# Tuning a helical minibinder against a lipoyl-binding domain

The target is a lipoyl-binding domain-containing protein from an Actinomycetota bacterium: MAIEIRLPALGQTADEMEILSWIKQIGDRVSVAEALLVVETDKAQVEVESPDEGILIKIVAEPGQVLKTGDLVAYLGAEGETV

The starting design is a 77-residue minibinder: MSEEDEEYIYRKIFNFIRSYFRNFLERLGRLIGRGASPRELLEFQRRFFRQFPRNFRRFVRNLFKRVRRRRRRRKSQ

Predicted starting complex, target first:
Amino acid sequence: MAIEIRLPALGQTADEMEILSWIKQIGDRVSVAEALLVVETDKAQVEVESPDEGILIKIVAEPGQVLKTGDLVAYLGAEGETV
Amino acid sequence: MSEEDEEYIYRKIFNFIRSYFRNFLERLGRLIGRGASPRELLEFQRRFFRQFPRNFRRFVRNLFKRVRRRRRRRKSQ
């Protein structure tokens, strides 16, 4: 079963966060606390860390998109798993 | 395209490029601090910059989508 990765609250005053770049690629294995992507908040540019381990099987959020806390950004799963 | 839109676009692209370079240096520094070999550092560098064209294209495309939306909202007000 795929694990949903959602944008966490990063201490920003405004709810919006801009996706700057992905550090990981589809197919990469990630560990807990490993950096996945960089976002920009109203306070700083911050690396978003993975809350779980698994393989990055799908990326939903693209660089340049503006998203909010709780928005889906990616899926983790087993090798070859689809969503 | 208005002068306001041009300044917004320029600022966002500059910030993106600065962020990408800053993140590279920070991650490189952490690898060096953990004792990564020269081969590991080279592999990291190659992988990190291989990702740049895709990240940049996506960023620019979505940036221009936002600019178009901002222009439409101004015209409708």

The target site centers on a strand running from Glu18 to Trp22, with Pro63 and Gly64 close by. It mixes hydrophobic side chains (Leu20, Ile23, Val38) with polar ones (Gln25, Gln45) and many acids (Glu18, Asp28, Glu40, Glu47, Glu62). The binder meets it with two helices, the first including positions 12 to 30 and the second positions 47 to 66.

All structures and outcomes here come from a structure prediction model, not from measurements. Each round mutates the running best, and the partners listed for a binder residue always belong to the target.

## 1. N55M

Problem: Binder Asn55, on the second helix, lies against target Ser21 and Pro63 and hydrogen-bonds to the Trp22 backbone. True or false: N55M is predicted to bind less well than the starting design.

Solution: False; predicted binding is far better, and N55M is carried forward. Met55 gives up the hydrogen bond and nestles against Ser21, Trp22 and Pro63. A flexible, nonpolar side chain probably fills this spot better than a short amide.

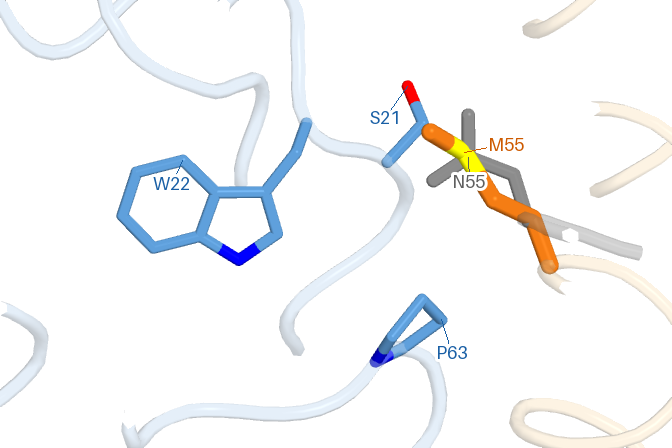
N55M beside target Ser21, Trp22 and Pro63, with the old side chain gray, the new one orange and target residues blue. Each close-up shows one of several predicted models, with close polar atoms joined by dashes; some don't hold up in repeat predictions, and the text doesn't count them.

## 2. Y20H/E26M

Problem: On the first helix, Tyr20 rests on target Ser21, while Glu26 sits near the like charge of Glu47. Does Y20H/E26M make the binder less effective in the prediction?

Solution: Yes, far less effective, and the model cannot place it with confidence. Removing a charge repulsion should be harmless, so suspicion falls on the smaller ring at position 20, but the pair cannot be separated.

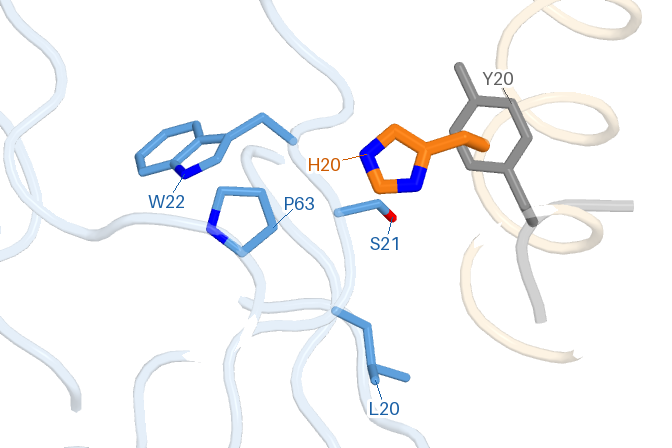
Y20H with target Leu20, Ser21, Trp22 and Pro63.

## 3. N23I

Problem: Asn23, on the first helix, only grazes target Ser21 and Val38. In which direction, if any, does N23I move predicted binding?

Solution: There is no real change, so the running best stays. The isoleucine settles against Val38, and binder Gln51 gains a hydrogen bond to the Trp22 backbone, but binder Phe59 loses its backbone hydrogen bond to Pro63. Gains and losses may cancel.

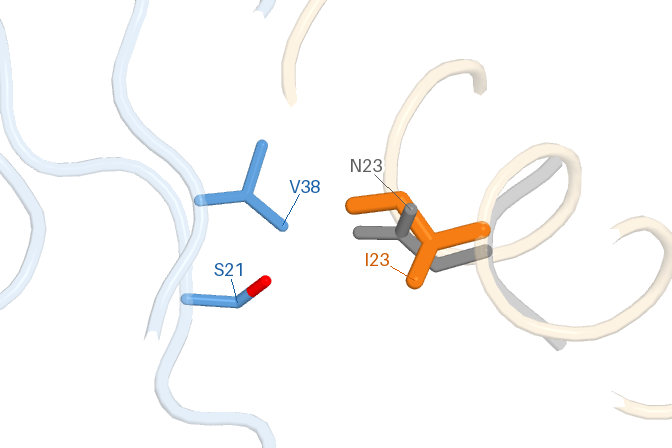
N23I with target Ser21 and Val38.

## 4. N15S

Problem: Asn15, on the first helix, hydrogen-bonds to target Glu40. Where does N15S land relative to the running best?

Solution: Below it in predicted binding. Ser15 hardly reaches Glu40 or Gln45, suggesting that serine is too short for the job. Binder Lys12 picks up a salt bridge to Glu40, but Arg22 loses its hydrogen bond to Gln45 and Arg58 its salt bridge to Glu62.

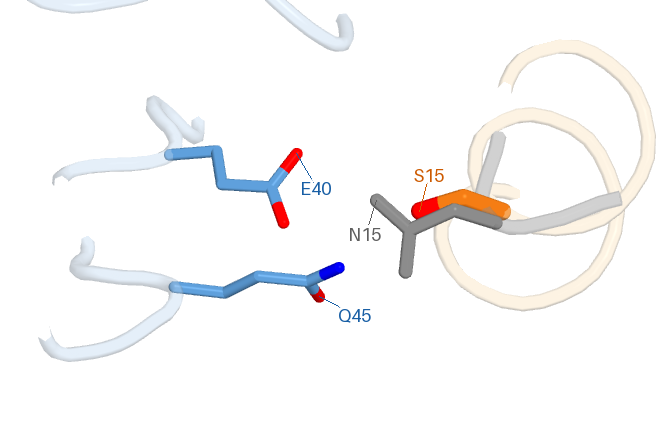
N15S with target Glu40 and Gln45.

## 5. N15E/Q51Y

Problem: Asn15 bonds to target Glu40, and Gln51, on the second helix, lies along Gln25 and hydrogen-bonds to it. If N15E/Q51Y were made, would predicted binding suffer?

Solution: Yes, severely, with no reliable binding arrangement. Glu15 would put a negative charge beside Glu40, a plausible cause, though the bulky Tyr51 may contribute.

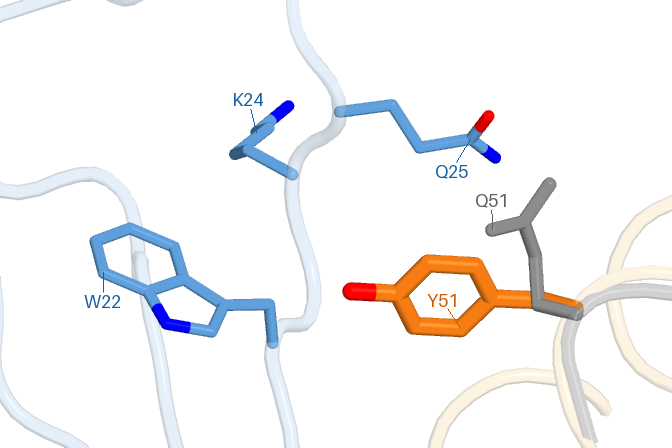
Q51Y with target Trp22, Lys24 and Gln25, the variant overlaid on the earlier design's pose.

## 6. Y20L/R22M

Problem: Binder Tyr20 contacts target Ser21, and Arg22, on the same helix, hydrogen-bonds to Gln45. True or false: with Y20L/R22M, the binder is expected to fall short of the running best.

Solution: True, by a wide margin, and the model finds no convincing placement. This is another setback involving Tyr20, but the variant also removes a hydrogen bond donor and a positive charge facing an acidic target. Either loss could matter.

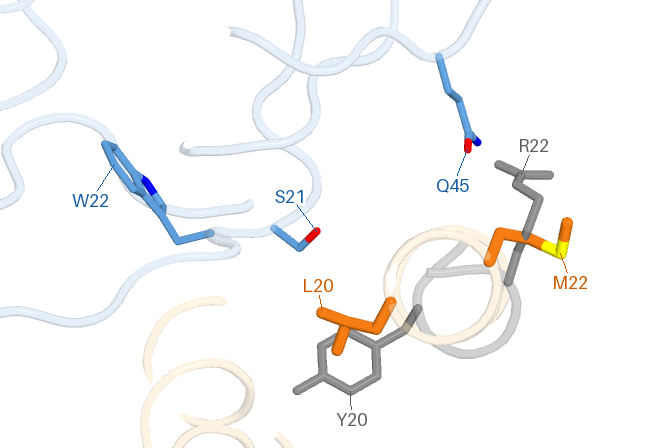
Y20L/R22M with target Ser21, Trp22 and Gln45.

## 7. N23M/M55V

Problem: Asn23 brushes target Ser21 and Val38, while Met55 covers Ser21, Trp22 and Pro63. Does N23M/M55V weaken predicted binding?

Solution: Yes, greatly, and the binder's position becomes uncertain. Valine is short, branched and less comfortable in a helix, so it probably cannot replace methionine's reach. An effect of Met23 is not excluded.

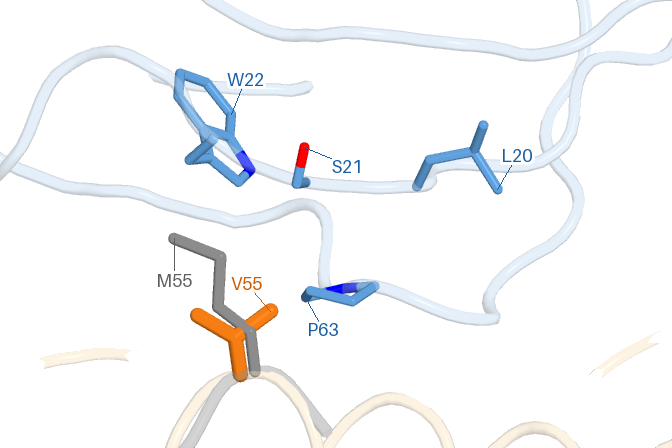
M55V with target Leu20, Ser21, Trp22 and Pro63, the variant overlaid on the earlier design's pose.

## 8. Q51H/F59Y

Problem: Gln51 touches and hydrogen-bonds to target Gln25. Further along the second helix, Phe59 lies against Glu18, Pro63 and Gly64, with a backbone hydrogen bond to Pro63. Which way, if at all, does Q51H/F59Y shift predicted binding?

Solution: Upward, and both mutations join the running best. His51 stays against Gln25 without the hydrogen bond. Tyr59 keeps the ring's packing, loses the backbone bond and adds a hydrogen bond to Glu18, while binder Lys12 gains a salt bridge to Glu40. A hydroxyl suits the acidic edge of this patch, though neither mutation can claim the gain alone.

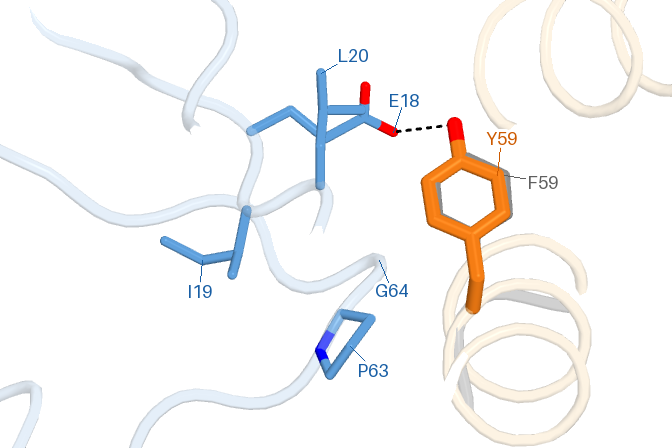
F59Y with target Glu18, Ile19, Leu20, Pro63 and Gly64.

## 9. F16Y/R54I

Problem: Phe16, on the first helix, sits against target Leu20, and Arg54, on the second, hydrogen-bonds to Gln25. Where does the model place F16Y/R54I relative to the running best?

Solution: Below it. Tyr16 still meets Leu20, but Ile54 makes no lasting contact with the target. The cost could come from a hydroxyl in a greasy contact, from the change at position 54, or both.

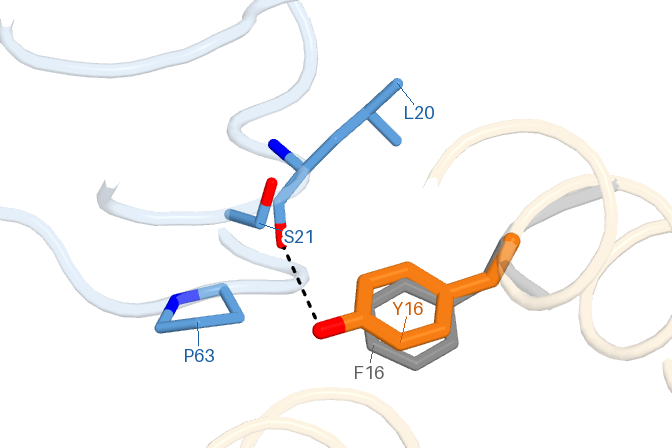
F16Y with target Leu20, Ser21 and Pro63.

## 10. E26Q

Problem: Binder Glu26 sits close to target Glu47, acid beside acid. Would E26Q hurt predicted binding?

Solution: No, it holds steady, and the running best is unchanged. The neutral Gln26 makes only glancing contact with Glu47. The repulsion seems to cost little, perhaps because binder Arg27 and Arg30 offset it.

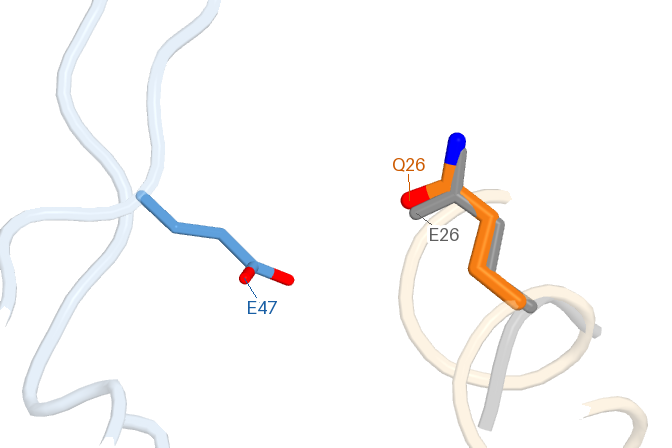
E26Q with target Glu47.

## 11. F16L/S19N

Problem: Phe16 contacts target Leu20, and Ser19, one helical turn away, hydrogen-bonds to Gln45. True or false: F16L/S19N is predicted to bind less well than the running best.

Solution: True, far less well, and no trustworthy complex emerges. Leucine offers less surface than phenylalanine, and asparagine needs more room than serine. Either could upset the seating of the first helix.

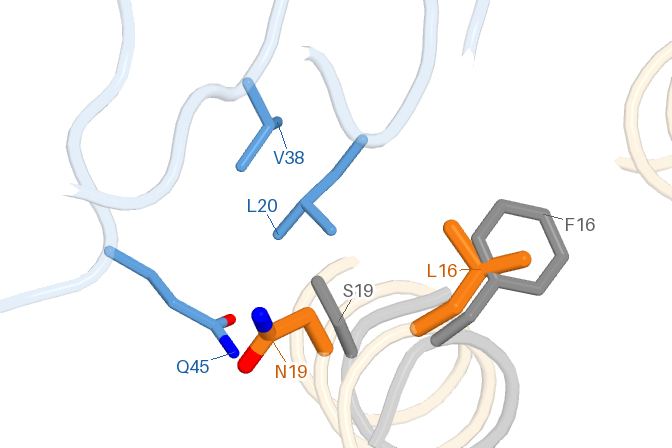
F16L/S19N with target Leu20, Val38 and Gln45, the variant overlaid on the earlier design's pose.

## 12. R27E

Problem: Arg27, on the first helix, leans on target Ile23 and forms a salt bridge with Glu47. Does R27E make the modelled binder less effective?

Solution: Yes, far less. Glu27 loses both partners and just skims target Lys24. Other contacts rearrange: binder Ser19 trades Gln45 for Leu20 and Ser21, Asn23 bonds to Ser21, Tyr20 leaves Ser21, and Arg54 releases Gln25. Repulsion from Glu47 probably pushes the helix out of place.

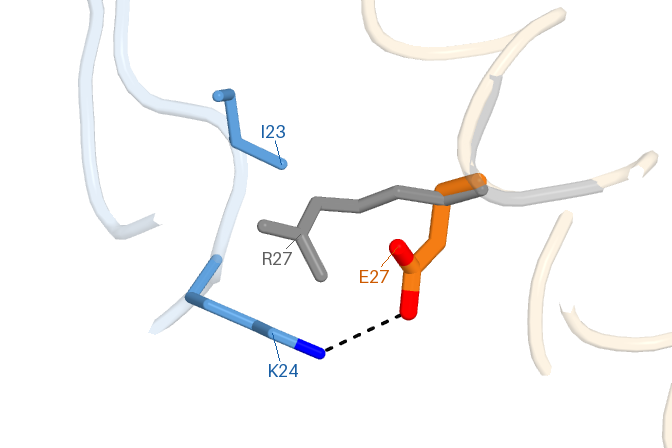
R27E with target Ile23 and Lys24, the old binder overlaid on the new pose.

## 13. R27Q/R58S

Problem: Arg27 contacts target Ile23 and Glu47. Arg58, on the second helix, lies across Glu62 and Pro63 and forms a salt bridge with Glu62. In which direction, if any, does R27Q/R58S move predicted binding?

Solution: Upward, and the pair is carried forward. Gln27 keeps the Ile23 contact and hydrogen-bonds to Glu47. Ser58 tucks against Pro63 and bonds to its backbone, while binder Asn23 now bonds to Ser21 and meets Val38. The credit cannot be divided, but neither salt bridge is essential, and close-fitting neutral donors appear to serve well here.

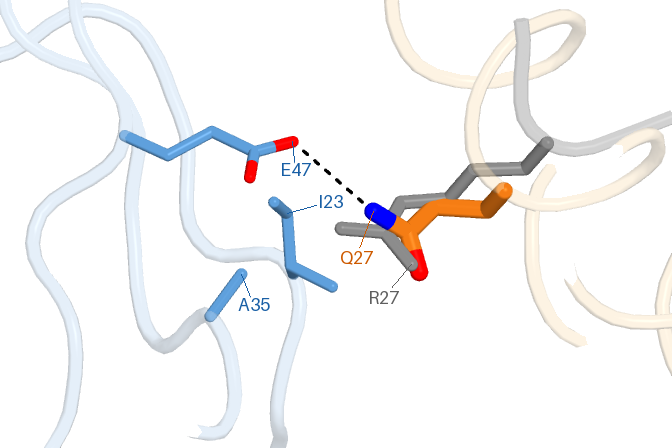
R27Q with target Ile23, Ala35 and Glu47.

## 14. N23L

Problem: Binder Asn23 now hydrogen-bonds to target Ser21 and rests on Val38. Where does N23L land relative to the running best?

Solution: On par in the prediction, so it is not kept. Leu23 contacts target Ile23 and Val38, and binder Asn62 gains contact with Gln65, but the Ser21 bond and Gln27's bond to Glu47 disappear. Hydrophobic contact seems to trade evenly for hydrogen bonding.

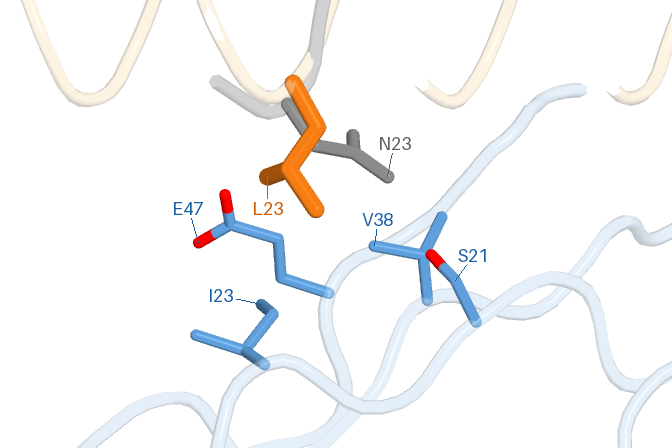
N23L with target Ser21, Ile23, Val38 and Glu47.

## 15. F16Y/H51Y

Problem: Phe16 lies against target Leu20, and His51 against Gln25. With F16Y/H51Y, would predicted binding suffer?

Solution: Yes, it would. Both tyrosines keep those contacts, and Tyr16 even bonds to the Leu20 backbone, while binder Asn23 loses its bond to Ser21. The contacts do not clearly explain the drop. Tyr16 and Tyr51 have each appeared in an earlier setback, but never alone.

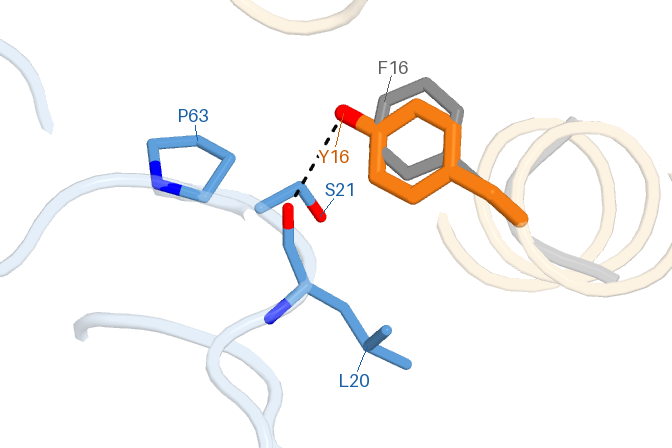
F16Y with target Leu20, Ser21 and Pro63.

## 16. R54Q

Problem: Binder Arg54 hydrogen-bonds to target Gln25. True or false: with R54Q, the model no longer expects binding as good as the running best's.

Solution: False; it is about as good, and the running best stays. Gln54 has no consistent target partner, and binder Ser58 loses its bond to the Pro63 backbone. Both bonds look dispensable, so losing the Gln25 bond probably does not explain round 9.

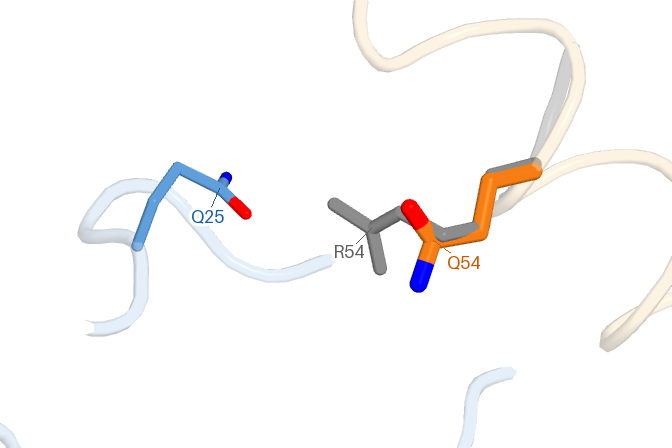
R54Q with target Gln25.

## 17. N23F/R47N

Problem: Asn23 engages target Ser21 and Val38, and Arg47, on the second helix, forms a salt bridge with Asp28. Does N23F/R47N reduce predicted binding?

Solution: Yes, sharply, and the binder docks differently. Phe23 ends up against target Trp22, Ile59, Glu62 and Pro63, while Asn47 holds no stable contact. The ring may be too large for the original site, or the lost salt bridge may have anchored the pose.

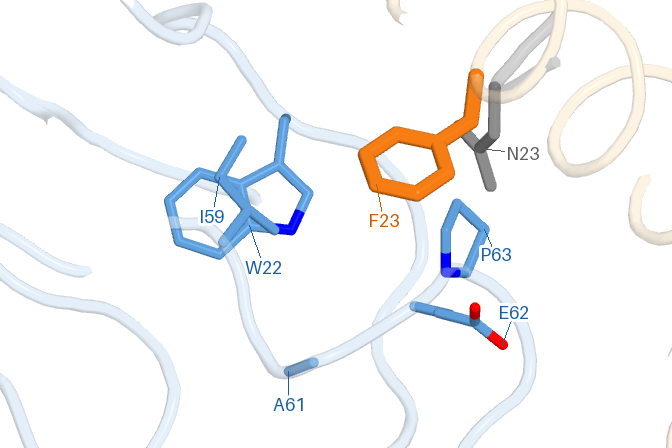
N23F with target Trp22, Ile59, Ala61, Glu62 and Pro63, the old binder overlaid on the new pose.

## 18. N23H/R54N

Problem: Asn23 contacts target Ser21 and Val38, and Arg54 bonds to Gln25. Which way, if at all, does N23H/R54N shift predicted binding?

Solution: Downward. His23 touches target Ile23 in place of the old partners, and Asn54 has no regular contact. Binder Gln27 and Ser58 lose their bonds to Glu47 and Pro63. Since R54Q is tolerated, a poorly fitting ring at 23 is a reasonable suspect, though asparagine could also weaken the second helix.

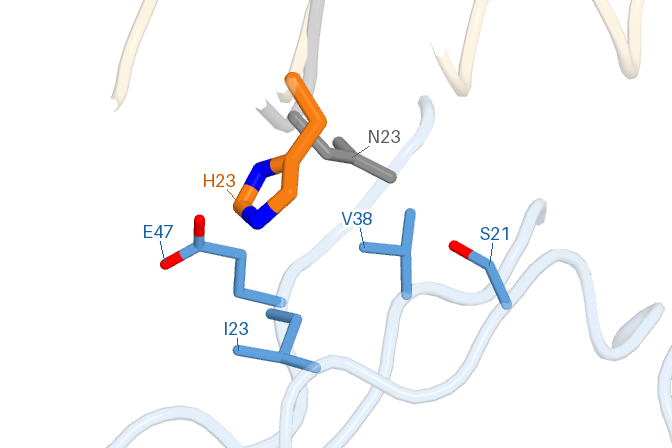
N23H with target Ser21, Ile23, Val38 and Glu47.

## 19. Y20Q/S58A

Problem: Tyr20 rests on target Ser21, and Ser58 touches Pro63 and bonds to its backbone. Where does Y20Q/S58A land relative to the running best?

Solution: Below it in predicted binding. Gln20 keeps the Ser21 contact and bonds to the Trp22 backbone, while Ala58 touches Glu62 instead of Pro63. The first helix seems to slide: Phe16 reaches Pro63, Ser19 swaps Gln45 for Leu20 and Ser21, Asn23 leaves Val38, and Gln27 loses its Glu47 bond. Tyr20's bulk may help hold that helix in place, although S58A clouds the comparison.

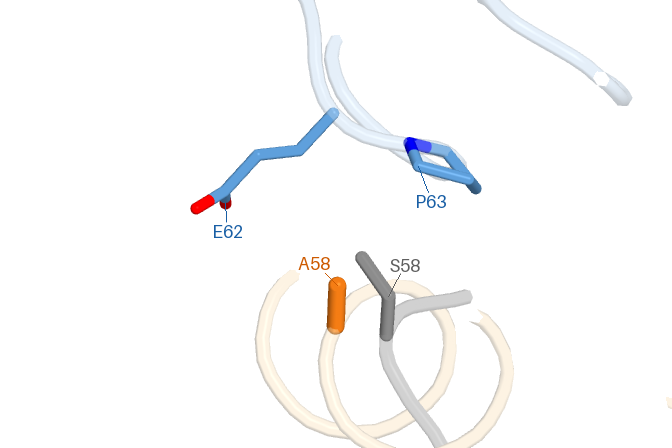
S58A with target Glu62 and Pro63.

## What this target wants

The best design overall is the round 13 variant, carrying R27Q/Q51H/N55M/R58S/F59Y: MSEEDEEYIYRKIFNFIRSYFRNFLEQLGRLIGRGASPRELLEFQRRFFRHFPRMFRSYVRNLFKRVRRRRRRRKSQ

Its modelled interface is confident, and it is predicted to bind far better than the starting design.

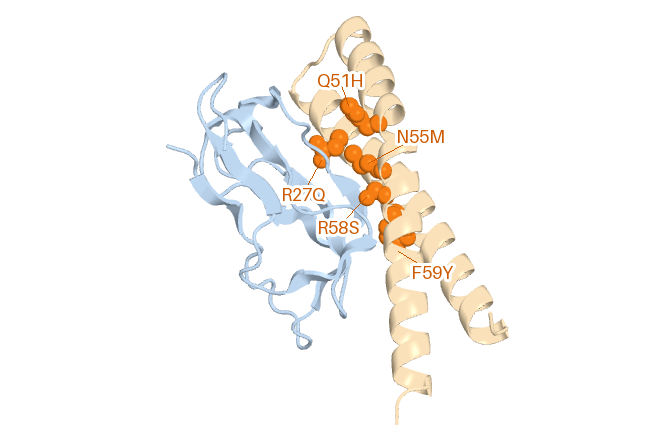
The final complex, with the target pale blue, the binder pale orange and side chains that differ from the start as orange spheres.

The predictions favor a nonpolar center. The clearest gain is a long, flexible methionine at binder position 55, covering target Ser21, Trp22 and Pro63. Beside it, Tyr59 combines a ring against Pro63 and Gly64 with a hydrogen bond to Glu18. Phe16 on Leu20 and Tyr20 on Ser21 look worth keeping, since every variant replacing them fares worse, though always with a second mutation.

Around that center, the model favors hydrogen bond donors that fit: Asn15 reaching target Glu40 and Gln45, Ser19 at Gln45, Gln27 at Glu47, a small Ser58 at Pro63 and Asn62 at Glu62, with His51 resting on Gln25. Binder Lys12 and Arg66 pair with Glu18, Arg30 with Glu47, Arg47 with Asp28 and Arg61 with Glu62, though none of these is tested alone.

Positions 26 and 54 accept glutamine, and position 23 accepts isoleucine or leucine, without predicted gain. The predictions argue against an acid at 27 and a shorter side chain at 15. More tentatively, they argue against an acid at 15, a ring at 23 and a short, branched residue at 55.